The starting design is a nanobody of 121 residues directed at a CULT domain-containing protein from Pseudomonadota. Every structure and binding effect described here is a computed prediction, and nothing has been measured.

The target sequence is: MQFVLNHYWFKKNEFETDKRFREERKEDLAKERSKKILCKYCKNHITNMDDAILVEDKHTHTFSNPAGYIYTINCYQSAPGCLVAGESTDEFSWFKGYDWQLAFCNSCHEHLGWLFTNGQQFYALISDRLSQDV

The starting nanobody is: QVQLQESGGGLVQAGGSLRLSCAASRSISSFVFLNWYRQPPGMQRELVATIVSGGRITYADSVKGRFTISRDRARNTVYLQMNSLKPEDTGVYYCNAKSYPPMSTVAEEYWGQGTQVTVSS

Folding the sequences together gives this model.
């Protein structure tokens, strides 16, 4: 019995169709679990929730810069929506042994945080400059 | 403290060319973004071209293929080569640069005074 919905709606109680829809729902749920983290200013896709990592045992850190501004940052393994710019330097680095570069939204160029590098790398992104896709 | 001075504007016939220069009083290697903006008569200022410090270049769609941004680090100068000029390219062209203090999100933004470009039909 064809109760095969189009690719964009579903009804329950279909045996063979249920199997295909369960696999489509698995893909949809995987997409939802890979929720996007967006630039707050232009909604460009920056990274994913699954890219979150711990650095020095914390995902979230709060630091001050030399001028006394306070930043709360979240750590990510990758951030394909970022544009990395500026010279690499360890000057005032928050993470011992890491150099940093500036990280911007690659669409609107708003400053989102920093890329830290020490043979390996991670992004420290300013939490209040990001939003989650609901 | 940072001075940007544009030059090279003027009157040109449609289809002609102009080269704008922007001389900086500080090393242009210290800027994260080097930009040209323009302000057409009675309109808002709009971004024309960008060089990011790593060398990435972007253009507004309206000028892509006709305009070329470049820099000469030895002369501390940014250029905008404008070819195949059209009357709608008429406006005041501004040089703009942004730098960032260490571990800061607050840009230090600098503007030139602008240079007039007029393209006659």

Residues are numbered sequentially along each chain, without an antibody numbering scheme. From the binder's CDR1, V32 and F33 rest on target F104, and F33 also meets target H109. In CDR2, V52 and R56 lie against target L83, V52 also reaches target A85, and S53 hydrogen bonds to the backbone of target G86.

In CDR3, binder Y100 covers target L102 and F104, while binder P102 and M103 settle among the target's aromatic residues. The backbone of binder M103, S104 and T105 hydrogen bonds to target N65, H111 and Y71, respectively. The chains share several numbers, so keep track of which is which.

Round 1 makes the substitutions R56->L/Y100->I/M103->W. Beforehand, binder R56 lies on target L83, binder Y100 on target L102 and F104, and binder M103 among target F92, W94, W100 and W114. The combination is expected to weaken the complex, and the starting design remains the running best. The variant has no reliable pose, so its contacts cannot be read. Lost aromatic surface at 100 or crowding at 103 could be responsible, but no single substitution can be blamed.

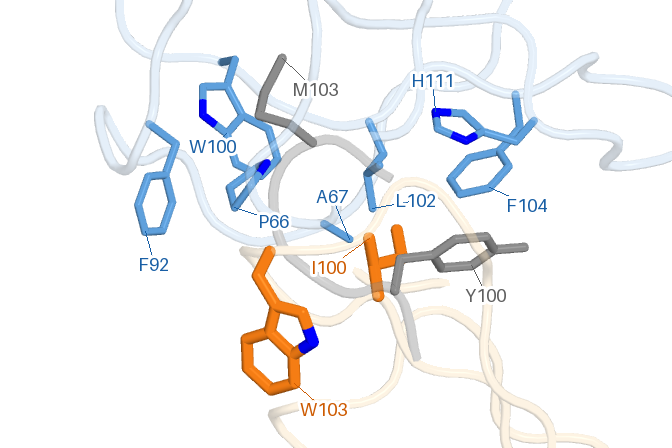
M103->W and Y100->I, with the variant laid onto the earlier pose near target F92, W100, L102 and F104, show old side chains in gray, new ones in orange and target residues in blue. Dashes in these pictures mark polar contacts in a single prediction; a bond that most other predictions lack is treated as absent in the text.

Round 2 tries Y100->W alone, replacing the CDR3 tyrosine that covers the target's strand residues L102 and F104. Predicted binding improves over the running best, and the substitution is carried forward. The tryptophan keeps both partners and adds target H111, while binder P102 picks up target E91. The larger ring system probably covers this mostly nonpolar patch more fully.

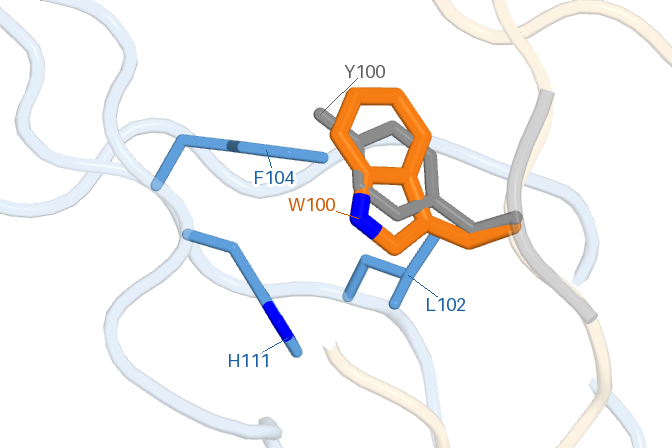
Y100->W is shown with target L102, F104 and H111.

Round 3 tests M103->F. The methionine sits among target F92, W94, W100 and W114, with its backbone hydrogen bonded to target N65. Compared with the running best, the variant is predicted to be weaker, so methionine stays. Phenylalanine lies against target E91 and F92, losing the tryptophans and the bond to N65. Binder T105 gains a hydrogen bond to target Y71, but binder P102 leaves target E91. A flexible methionine can probably thread between aromatic walls where a rigid ring cannot.

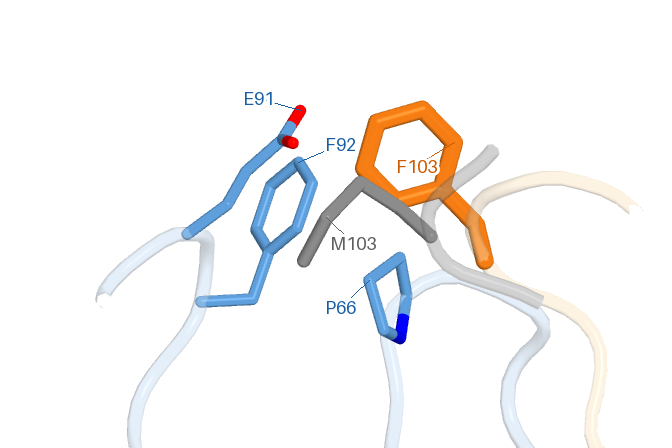
M103->F is shown near target P66, E91 and F92, with the old binder laid onto the new pose.

Round 4 introduces G54->V at a CDR2 glycine with no consistent target contact. The predicted effect on binding is neutral, and the running best is unchanged. Valine does settle against target A85, but this small nonpolar contact apparently adds too little to matter here.

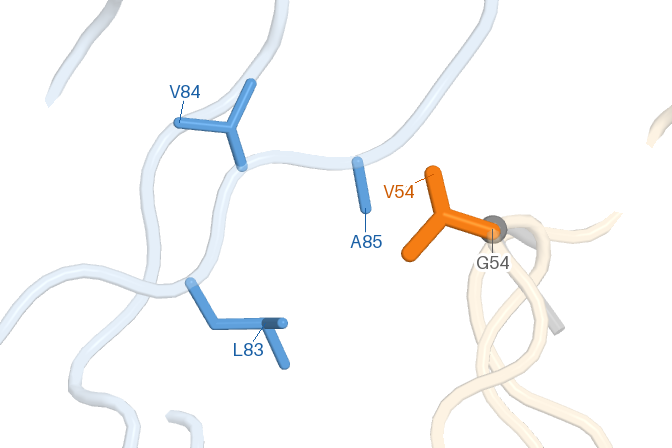
G54->V is shown beside target L83, V84 and A85.

Round 5 makes S99->K, at a CDR3 serine that has no lasting contact with the target. With lysine in place, the binder is predicted to outperform the running best, and the substitution is kept. The lysine makes no lasting contact either, so the interface does not explain the gain. An effect on loop shape or overall charge is possible.

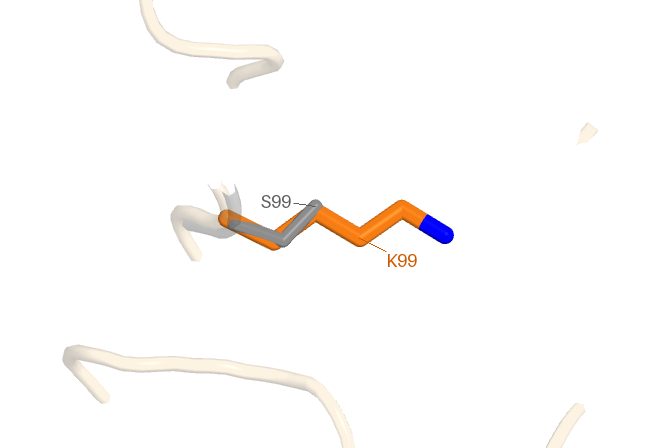
S99->K is shown with no target residue close enough to be drawn.

Round 6 tries S53->D, where the CDR2 serine hydrogen bonds to the backbone of target G86. Against the running best, this is predicted to give a poorer binder, and it is set aside. Aspartate keeps the bond, and the backbone of binder S104 gains one to target H111, so the contacts do not account for the loss. A negative charge near target E87 may carry a cost.

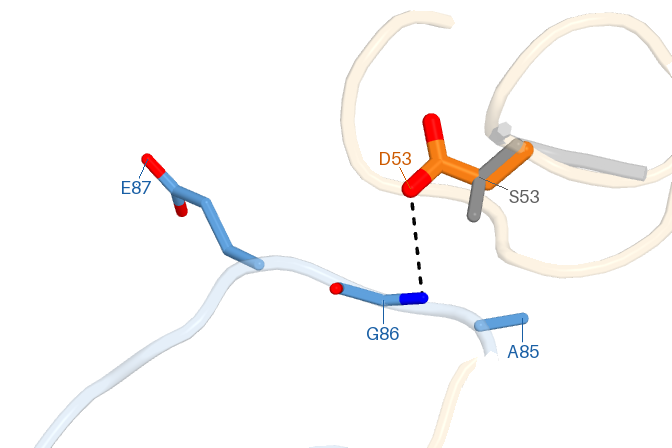
S53->D is shown with target A85, G86 and E87.

Round 7 tests R56->Y. In the running best, this CDR2 arginine hydrogen bonds to the backbone of target N106. The substitution is expected to leave the complex about as strong as before, and arginine stays. Tyrosine gives up the bond and lies on target L83, plausibly trading a polar contact for a nonpolar one of similar worth.

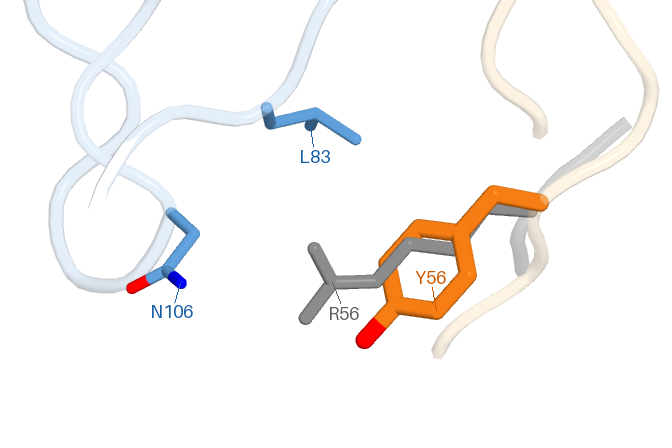
R56->Y is shown with target L83 and N106.

Round 8 makes F33->Y, adding a hydroxyl to the CDR1 ring that rests on target F104 and H109. Predicted binding deteriorates sharply, and phenylalanine is retained. Tyrosine touches the same partners, and binder R56 gains contact with target L83, so the contacts give no clear reason. The hydroxyl may be crowded, or shielded from water without a hydrogen-bonding partner.

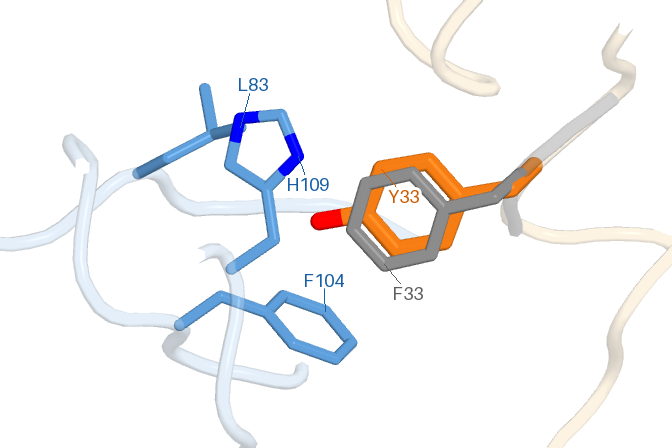
F33->Y is shown with target L83, F104 and H109.

Round 9 combines S53->D/S104->D/A107->P. Binder S53 is bonded to the backbone of target G86, binder S104 only grazes target N65, Y71, L102, H111 and W114, and binder A107 has no regular partner. The variant is predicted to be stronger than the running best, and all three substitutions are carried forward.

Binder D53 keeps the bond to G86, and binder D104 forms a hydrogen bond to target Y71, whose hydroxyl is a natural partner for a carboxylate. Binder P107 stays clear of the target but may stiffen CDR3. Since S53->D alone was unfavorable, the benefit probably involves the CDR3 changes, although neither is tested separately.

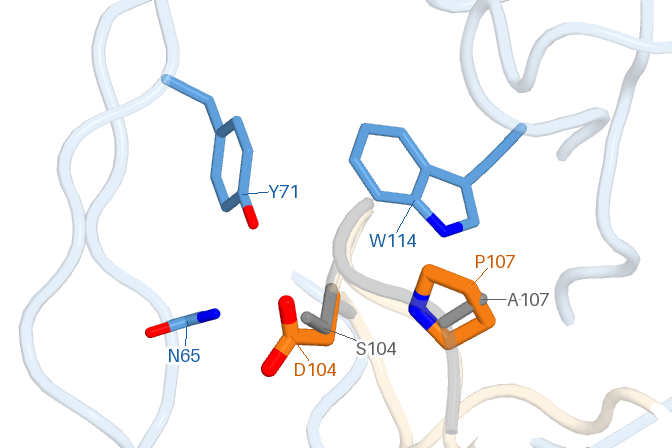
S104->D and A107->P are shown with target N65, Y71 and W114.

Round 10 returns to G54->V, with the glycine still lacking a regular target contact. This time the substitution is predicted to stabilize binding, and it joins the running best. Valine only brushes target V84 and A85, which hardly explains the gain. Since round 4 the binder has acquired K99, D104, P107 and the neighboring D53, so the value of this valine seems to depend on its surroundings.

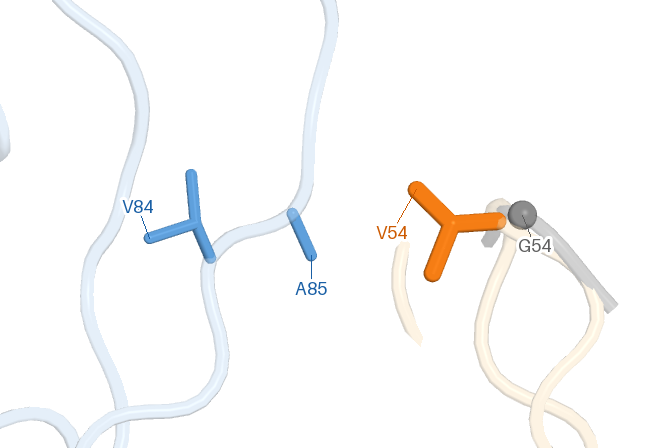
G54->V is shown next to target V84 and A85.

Round 11 tests T105->F in CDR3. The threonine nestles against target Y71, H111 and R129, hydrogen bonding to Y71 through its backbone and also to H111 and R129. With phenylalanine in place, the binder is predicted to fall far short of the running best, so threonine stays.

The ring ends up against different target residues: N65, W94, W100 and W114. Binder F33 gains target L83, but binder P102 loses target E91 and W100, and binder R56 loses its bond to target N106. A bulky side chain with no hydroxyl probably cannot occupy the threonine's polar niche, forcing the interface to rearrange.

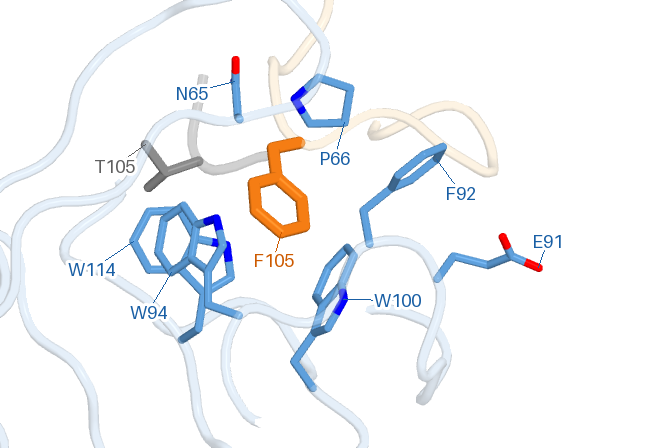
T105->F is shown near target N65, W94, W100 and W114, with the old binder laid onto the new pose.

Round 12 tries P102->Y, replacing the CDR3 proline that lies against target E91, F92 and W100. Against the running best, this is predicted to make a poorer binder, and it is dropped. Tyrosine keeps only a glancing contact with target W100. Proline likely provides both a compact surface for the aromatic rings and a backbone restraint that shapes the loop.

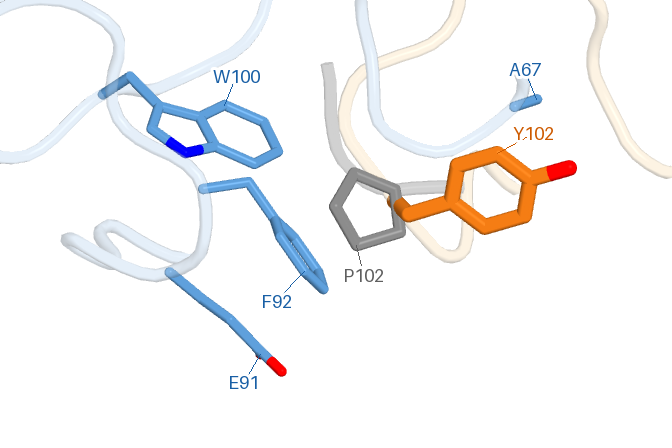
P102->Y is shown with target E91, F92 and W100.

Round 13 makes T105->R, again replacing the threonine bonded to target Y71, H111 and R129. This is expected to weaken the complex greatly, and it is not kept. Arginine merely skims target N65. Binder D104 loses its bond to target Y71 and binder P102 leaves target E91, although binder V106 finds target Y69. Repulsion from target R129 may contribute, but uncharged phenylalanine fares badly too, so excess size and lost hydrogen bonds are the likelier shared causes.

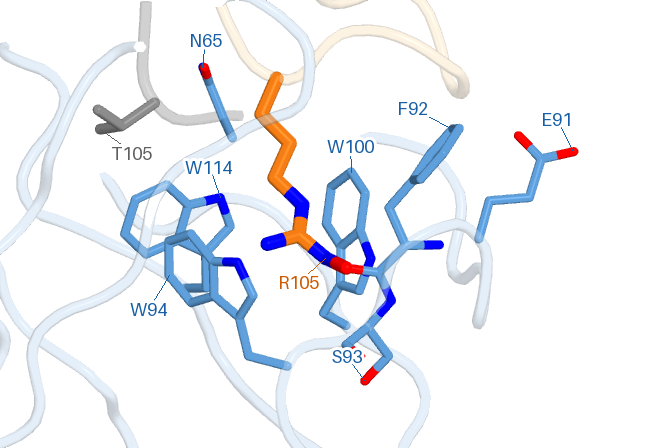
T105->R is shown near target N65, F92, W94 and W114, with the old binder laid onto the new pose.

Round 14 repeats F33->Y on the current running best, where the phenylalanine still rests on target F104 and H109. Predicted binding again deteriorates steeply, and phenylalanine stays. No dependable pose emerges this time, so the cause cannot be seen. A large penalty in two backgrounds nevertheless suggests that the site has little tolerance for the hydroxyl.

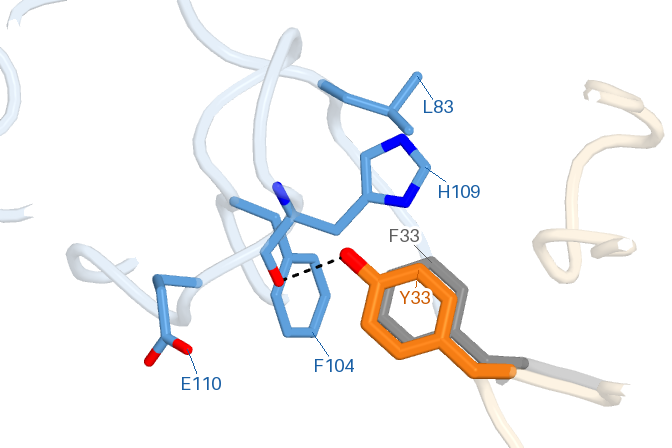
F33->Y is shown with target L83, F104, H109 and E110.

Round 15 tests T50->L, at a CDR2 threonine that only grazes target H109. The variant is predicted to be about equivalent to the running best, which stands. Leucine touches H109 just as lightly, while binder V32 gains contact with target L102. Position 50 probably lies too near the rim for this change to count.

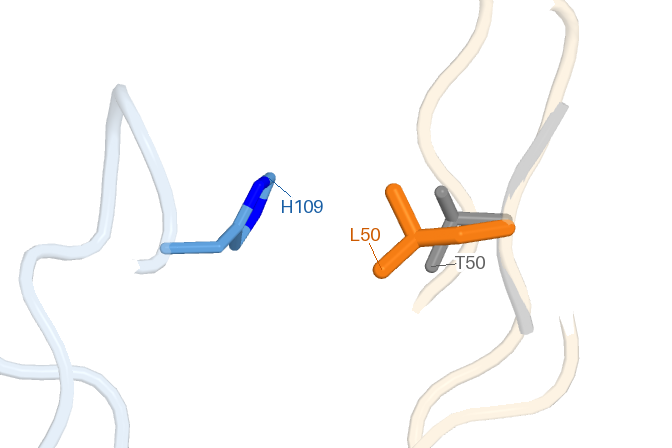
T50->L is shown beside target H109.

The best design overall is the one from round 10, carrying S53->D/G54->V/S99->K/Y100->W/S104->D/A107->P. It is predicted to bind far better than the starting design, and its interface is modelled with confidence.

Its sequence is: QVQLQESGGGLVQAGGSLRLSCAASRSISSFVFLNWYRQPPGMQRELVATIVDVGRITYADSVKGRFTISRDRARNTVYLQMNSLKPEDTGVYYCNAKKWPPMDTVPEEYWGQGTQVTVSS

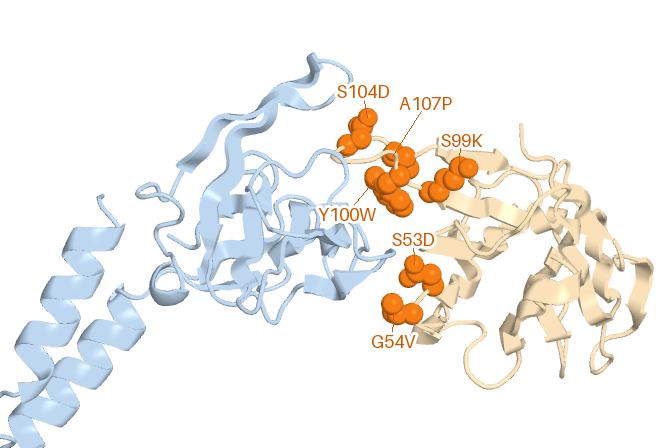
The whole final complex is shown with the target in pale blue, the binder in pale orange and the side chains that differ from the start as orange spheres.

The predictions favor a binder that covers the target's L102 and F104 patch with aromatic rings: tryptophan at binder position 100, reaching target H111, and phenylalanine at 33, reaching target H109. For the target's aromatic cluster of F92, W94, W100, W114 and F116, they favor a compact proline at binder 102 and a flexible methionine at 103. The polar site at target Y71, H111 and R129 is best served by a small, hydrogen-bonding threonine at binder 105. Aspartate at 104 adds a bond to target Y71, though it is favored only as part of a combination that includes proline at 107.

Around the edge, the predictions accept arginine or tyrosine at binder 56 and threonine or leucine at 50. They favor lysine at 99 without a clear contact to explain it, and valine at 54 only in the later background. The main things to avoid are tyrosine at binder 33 and bulky side chains at 105, followed by aromatic rings at 102 or 103 and aspartate at 53 introduced on its own.